# Fitting a nanobody to prefoldin subunit 6

How does one loop grip both a helix and the edge of a β-strand? This site on probable prefoldin subunit 6, from Pterygota, poses that problem. The strand offers backbone hydrogen bonds, while the neighbouring helices mix greasy side chains with charged ones that are costly to bury unpaired.

Target sequence: MTNMTEEIQKNLKTELDKYKQVQKDFHKALSQRQQLDGQLNENIAVKKELDLLKSEDDVFKLIGPVLIKQDVEEAKQNVAKRMEYISSELKRVEELITTLDKKQDTHRETLEKYQQMFQQAQIKASFSQPKA

Starting nanobody: AVQLQASGGGFVQPGGSLRLSCAASGFTFSRFVMGWFRQAPGKEREFVSYISSSGGSTYYEDSVKGRFTISRDNSKNTVYLQMNSLRAEDTATYYCAAGLIIGPLETLYIYWGQGTQVTVSS

Predicted complex (target, then binder):
């Protein structure tokens, strides 16, 4: 009873640590998705404005402190490539979120199982077997 | 047609002040970040100041920080640059530009004004 209770408690702690790590990874993935969604929306707006420009118009890109003159068609291509990259990263993060969600369910079910086993073992340990 | 009309430049003594204005037309001003840039003769055009589309965030190049203040009035489609404690090295043609954020440290300035001259001399 005491050794079984200690074994269940060790398994519970291990599983709780795994569950907490998966929850942390899940929240990080949700944050990544929110960031990528924002970046995609920004680039969609940029593409709409670039599509209104004439090829002879002057465009400048500011990267940190550096200002670079850029060709309009090159700017369109660069934005399109960035949008493709962001979209592929969104797909990867969505798949990660789905995987982590399933892992959370699995860990939760295992935790509930160990909690029930621990409660039952504690109840048995509080009663001495009567001999008389 | 898109137009950015900068004005308010002139001659001023060191320590003086000027207020630049940039009136915008032909695009949805409130959707754009606005920037001021400057270019001295024989030098590259350089960033001076930035203001977000709502006006809630501003940023300044180190050499002008504390002396220059950018602001905007979206109801008037106008961006301003208040320049105080002017120095000889602030002498340049000042340009306003409308831009769109394309990444964490990247902004694409797609509409440019013709500029206004600022000369700081004794």

Nothing here is measured at the bench: structures and binding outcomes alike are computed. Residues are numbered sequentially along each chain, with no antibody numbering scheme.

At the start, the binder's CDR3 loop pairs its backbone with target Phe60, Leu62 and Gly64, and its framework rests against target Phe60, Leu62 and Leu67. Each variant edits the incumbent, the best binder so far, and is compared with it.

## I102P and I110L

What do a proline and a leucine do in place of two CDR3 isoleucines?

Prediction: Computed binding goes down. In the incumbent, Ile102 touches target Val46, Lys61 and Arg82, and Ile110 touches target Glu49, Leu53 and Val59. The variant cannot be placed reliably. Proline may distort the loop, but the edits cannot be judged separately here.

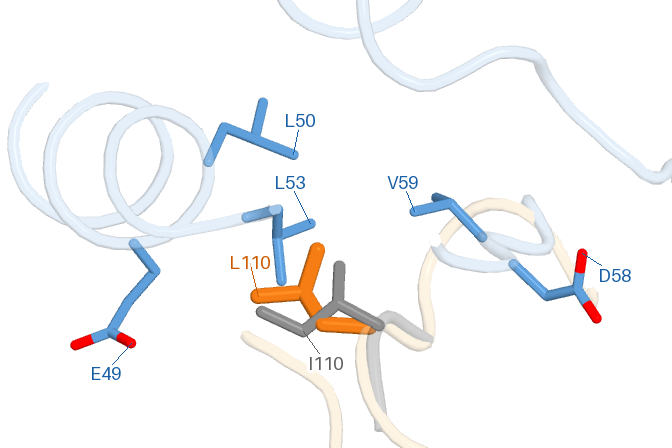
I110L laid onto the earlier pose, with the old side chain gray, the new one orange, and target residues including Glu49, Leu53 and Val59 blue. Dashes in these pictures mark polar contacts in a single prediction; the text goes by what most predictions agree on, which may be fewer bonds.

## T107S

Does a methyl group matter at CDR3 position 107?

Prediction: The variant is predicted to bind worse. Binder Thr107 hydrogen-bonds to target Leu62 through the backbone, as serine also could. Yet no dependable pose emerges, and the contacts do not explain why.

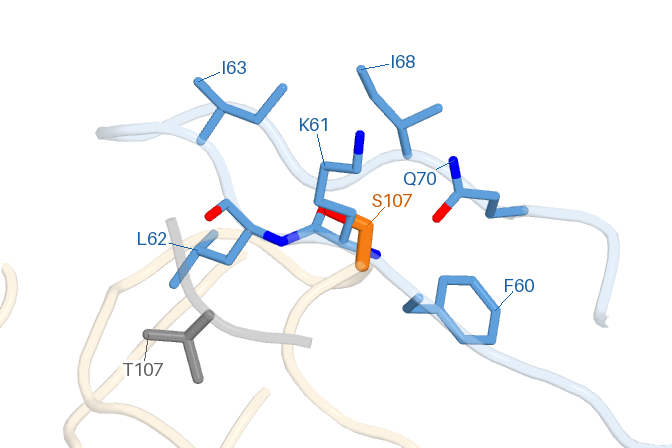
T107S overlaid on the earlier pose, near target Lys61, Leu62 and Ile63.

## L100Y

How does tyrosine fare in place of leucine early in CDR3?

Prediction: Modelled binding drops. Binder Leu100 lies against Val46 and Glu49 on the target helix. A larger, stiffer ring may be awkward there, though the variant's placement is too uncertain to tell.

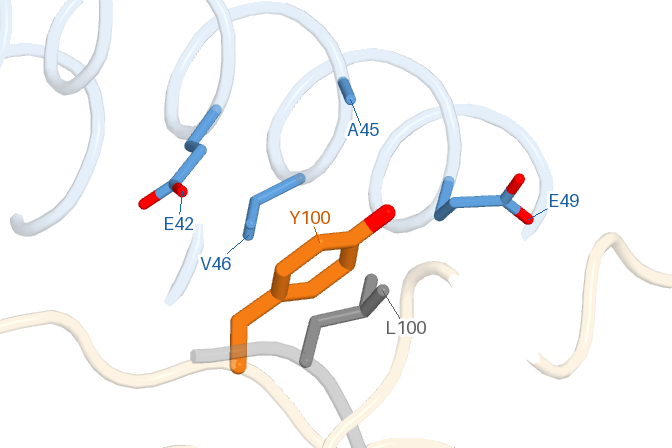
L100Y beside target Glu42, Ala45, Val46 and Glu49.

## I101Y and I102N

What if neighbouring CDR3 isoleucines become tyrosine and asparagine?

Prediction: This pair is expected to bind worse. Binder Ile101 only grazes target Glu42 and Val46, whereas Ile102 sits against Val46, Lys61 and Arg82. Polar asparagine may sacrifice that packing, but with two edits and no trustworthy pose, the cause stays open.

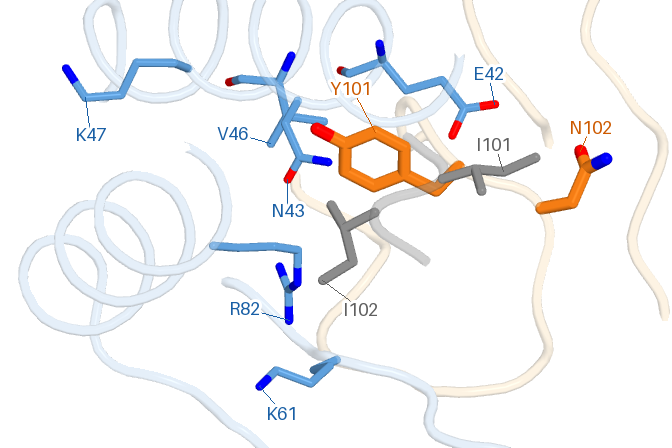
I101Y and I102N laid onto the earlier pose, near target Glu42, Val46, Lys61 and Arg82.

## I102N and T107D

And if that asparagine comes with aspartate at 107?

Prediction: Computed binding falls again, with no settled pose. Besides replacing the binder's hydrophobic Ile102, the variant puts a charge where Thr107 pairs with target Leu62. Either could be responsible.

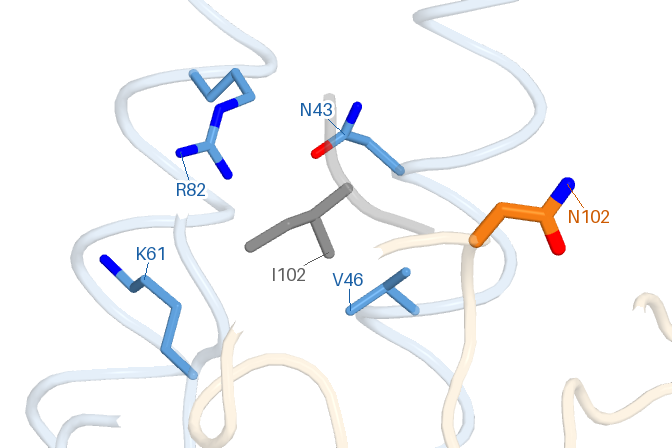
I102N overlaid on the earlier pose, among target Asn43, Val46, Lys61 and Arg82.

## L100Y and Y109M

What happens when tyrosine at 100 accompanies methionine at CDR3 position 109?

Prediction: Computed binding is about level, so the starting design remains the incumbent. Binder Tyr100 touches target Ala45 and Val46, where leucine touches Val46 and Glu49. Binder Met109 keeps the backbone bond to target Phe60, but its packing shifts from Leu62 to Phe60. Elsewhere, framework contacts appear and CDR3 contacts lapse. Since L100Y alone fares worse, methionine seems to compensate.

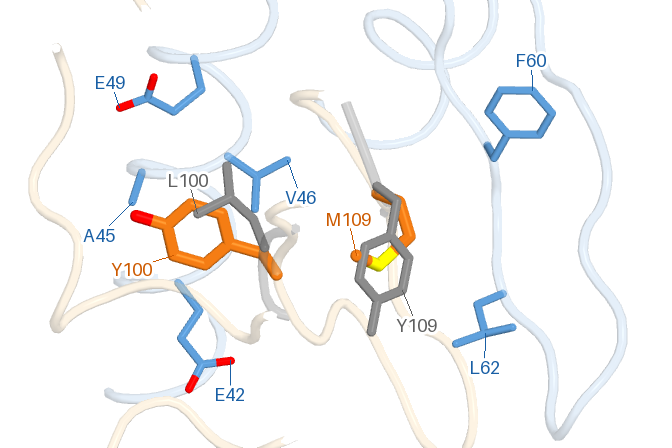
Y109M and L100Y with target Ala45, Val46, Phe60 and Leu62.

## L108Q

What does glutamine do at CDR3 position 108?

Prediction: It is predicted to bind worse. Binder Leu108 nestles among target Leu50, Val59 and Lys61, between helix and strand. The variant has no reliable placement, plausibly because an amide gives up water here without finding hydrogen-bond partners.

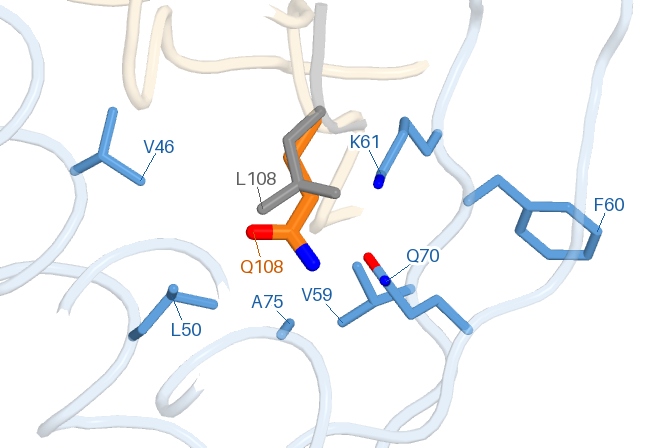
L108Q laid onto the earlier pose, near target Leu50, Val59 and Lys61.

## T107S and Y109F

How does serine at 107 fare alongside phenylalanine at 109?

Prediction: Computed binding goes up sharply, and both edits enter the incumbent. The two positions keep their backbone bonds to target Leu62 and Phe60, and the ring at 109 still leans on Leu62. New contacts arise elsewhere: binder Phe47 meets target Pro65, binder Tyr50 meets target Leu62, and the binder's Ile102 backbone bonds to target Asn43.

Because T107S alone fares worse, Y109F appears to drive the gain, at least alongside serine. Losing the hydroxyl may let the ring settle more easily into nonpolar surroundings.

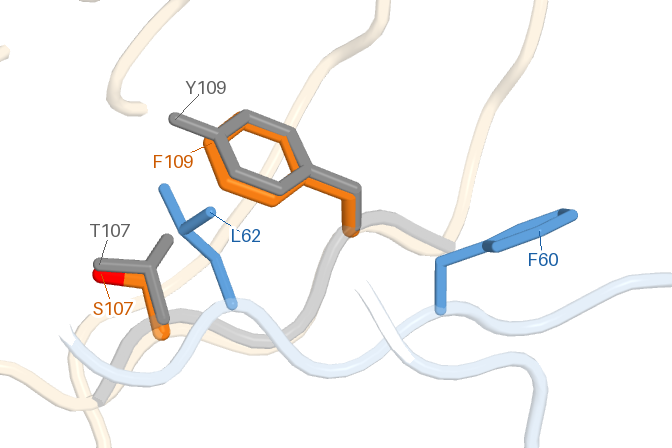
Y109F and T107S along target Phe60 and Leu62.

## Y50W

Does a larger ring in CDR2 make a difference?

Prediction: Modelled binding hardly moves, and Tyr50 stays. The binder's tyrosine rests on target Leu62, while tryptophan only brushes it, and the bond from binder Ile102 to target Asn43 disappears. Extra bulk buys no extra packing.

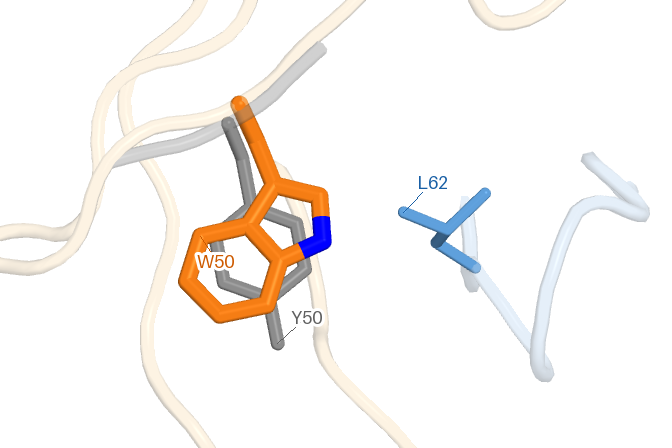
Y50W next to target Leu62.

## S107Q and Y111T

What follows from glutamine at 107 and threonine at the end of CDR3?

Prediction: The variant is expected to bind worse. Binder Gln107 retains the backbone bond to target Leu62. Binder Tyr111, however, hydrogen-bonds to target Glu49, and the shorter threonine makes no lasting contact. That loss is a plausible cause, though the edits come together and contacts with target Asn43 and Ile63 also vanish.

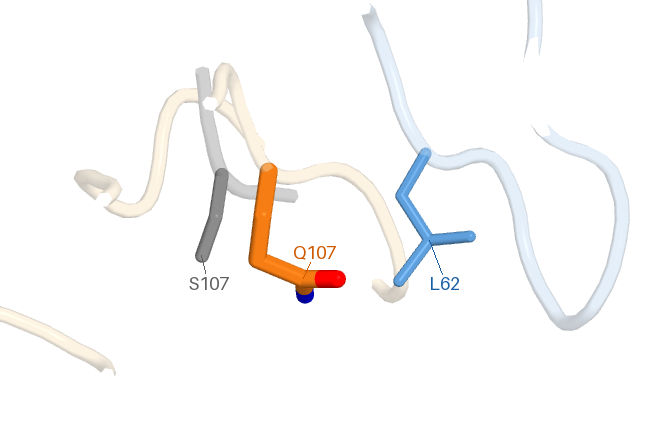
S107Q beside target Leu62.

## L100W

How does tryptophan compare with leucine at 100?

Prediction: Computed binding goes down. Binder Trp100 still touches target Val46 and Glu49, but binder Phe47 leaves target Pro65, and binder Glu106 shifts its packing from target Ile63 to Lys61. The bulky ring may nudge the rest of the interface out of place.

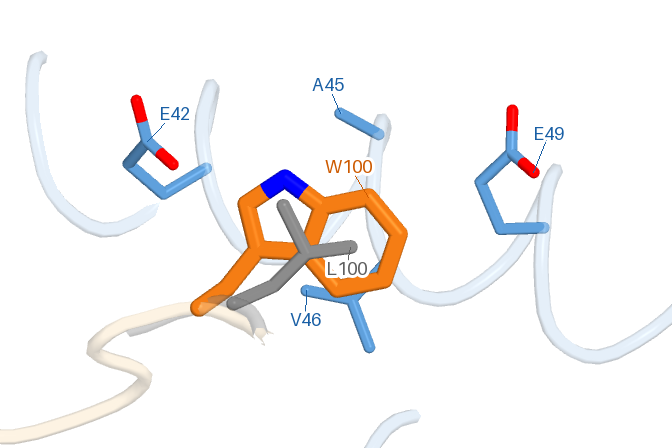
L100W against target Glu42, Ala45, Val46 and Glu49.

## S107G

What if position 107 has no side chain at all?

Prediction: Predicted binding is essentially unchanged, and serine stays. Glycine makes the same backbone bond to target Leu62, although binder Glu106 loses touch with target Ile63. The serine hydroxyl seems to contribute little.

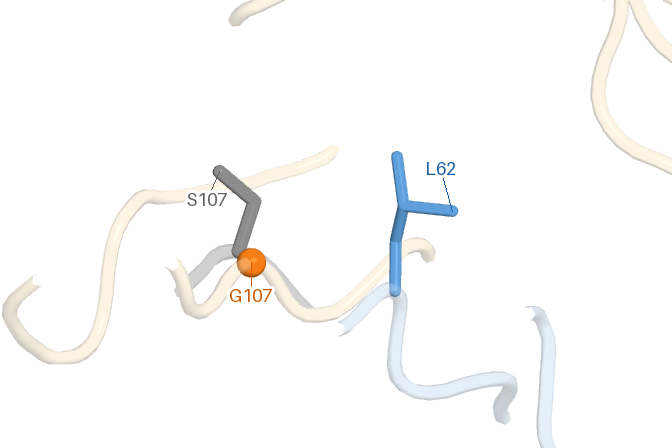
S107G alongside target Leu62.

## I110L

What does moving a side-chain branch at 110 do by itself?

Prediction: This variant is predicted to bind better and becomes the incumbent. Binder Leu110 keeps isoleucine's contacts with target Glu49, Leu53 and Val59 and adds Leu50. Branching farther from the backbone appears to fit this hydrophobic patch better. That casts suspicion on I102P in the first variant, though the background differs too.

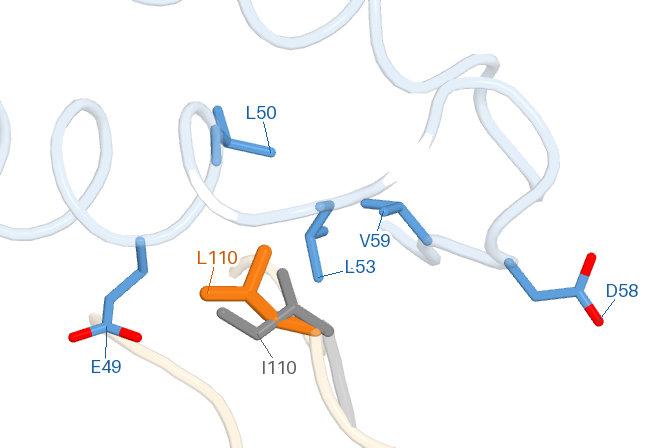
I110L among target Glu49, Leu50, Leu53 and Val59.

## L108D

How does aspartate fare at 108?

Prediction: Computed binding plunges, and no credible pose remains. Binder Leu108 packs against target Leu50, Val59 and Lys61. The lysine might look like a partner for aspartate, but burying a charge among the other two probably costs too much. As with glutamine, the result points to a need for hydrocarbon.

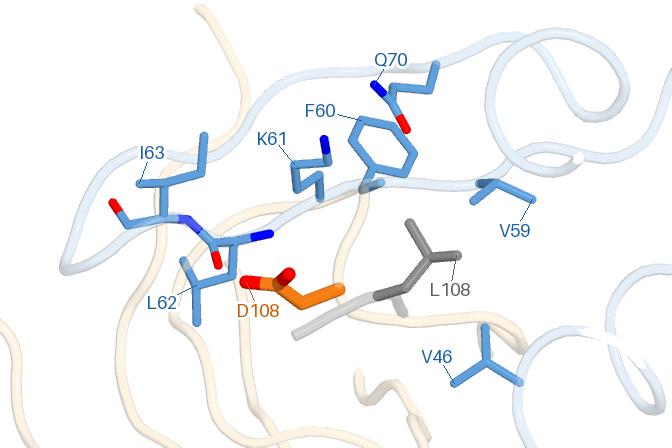
L108D overlaid on the earlier pose, near target Val46, Val59 and Lys61.

## E106D and S107I

What comes of a shorter acid at CDR3 position 106 with isoleucine next door?

Prediction: Modelled binding holds about steady, and neither edit is kept. Binder Glu106 packs against target Ile63 and forms a salt bridge with Arg82; aspartate loses the bridge and only skims Leu62 and Ile63. Binder Ile107 preserves the backbone bond. Either the bridge matters little or other changes offset its loss.

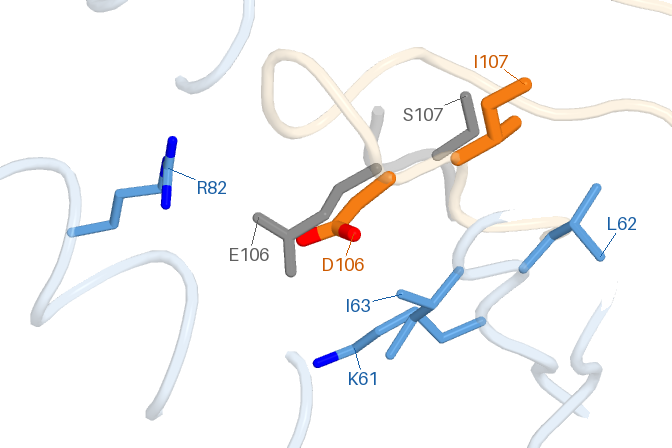
E106D and S107I with target Lys61, Leu62, Ile63 and Arg82.

## I101P and S107F

What about proline at 101 and phenylalanine at 107?

Prediction: Computed binding goes up, and both edits are carried forward. Binder Pro101 touches target Glu42, as isoleucine does in the incumbent. Binder Phe107 keeps the backbone bond to target Leu62 and now also packs against it. The ring may bury more nonpolar surface and proline may stiffen the loop, but neither is tested alone.

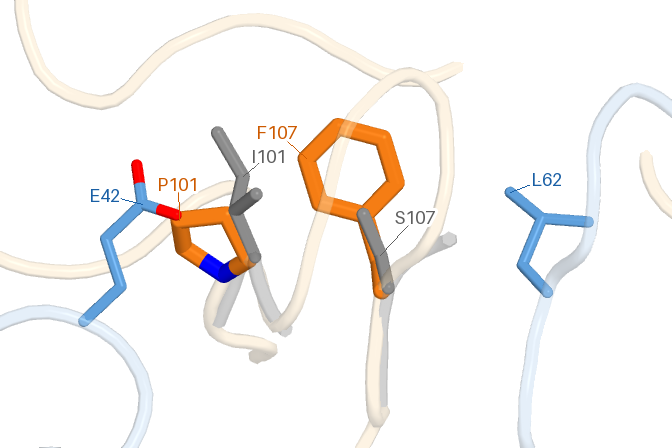
S107F and I101P with target Leu62 and Glu42.

## The design with I101P, T107F, Y109F and I110L

The best design overall carries these four CDR3 edits. It is predicted to bind far better than the start, with a confidently modelled interface.

Final sequence: AVQLQASGGGFVQPGGSLRLSCAASGFTFSRFVMGWFRQAPGKEREFVSYISSSGGSTYYEDSVKGRFTISRDNSKNTVYLQMNSLRAEDTATYYCAAGLPIGPLEFLFLYWGQGTQVTVSS

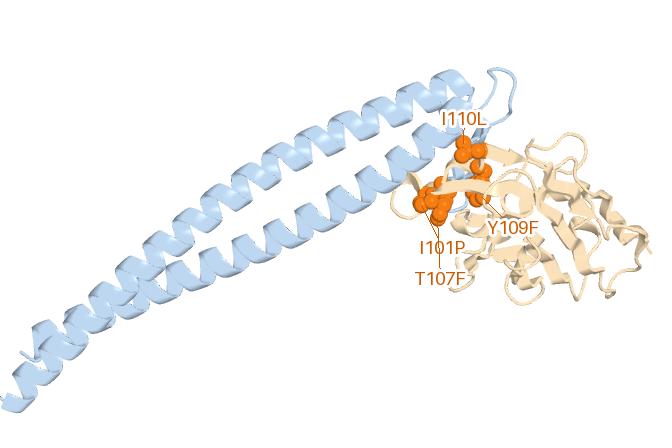
The final complex, with the target pale blue, the binder pale orange and side chains that differ from the start as orange spheres.

## What this target wants

The predictions favor a CDR3 whose backbone at 105, 107 and 109 pairs with target Gly64, Leu62 and Phe60, with leucines at 108 and 110 covering target Leu50 and Val59. Phenylalanine is preferred to tyrosine at binder position 109. With it present, 107 accepts varied side chains, and does best as phenylalanine together with Pro101.

Against the helices, the favored binder retains Leu100, hydrophobic Ile102, and Tyr111 reaching to target Glu49, although the evidence for the last two comes from paired edits. Binder Phe37, Arg45, Phe47, Tyr50 and Trp112 cover the target's strands.

The predictions argue against polar or charged residues at 108 and large rings at 100, and more tentatively against proline or asparagine at 102 and a short side chain at 111.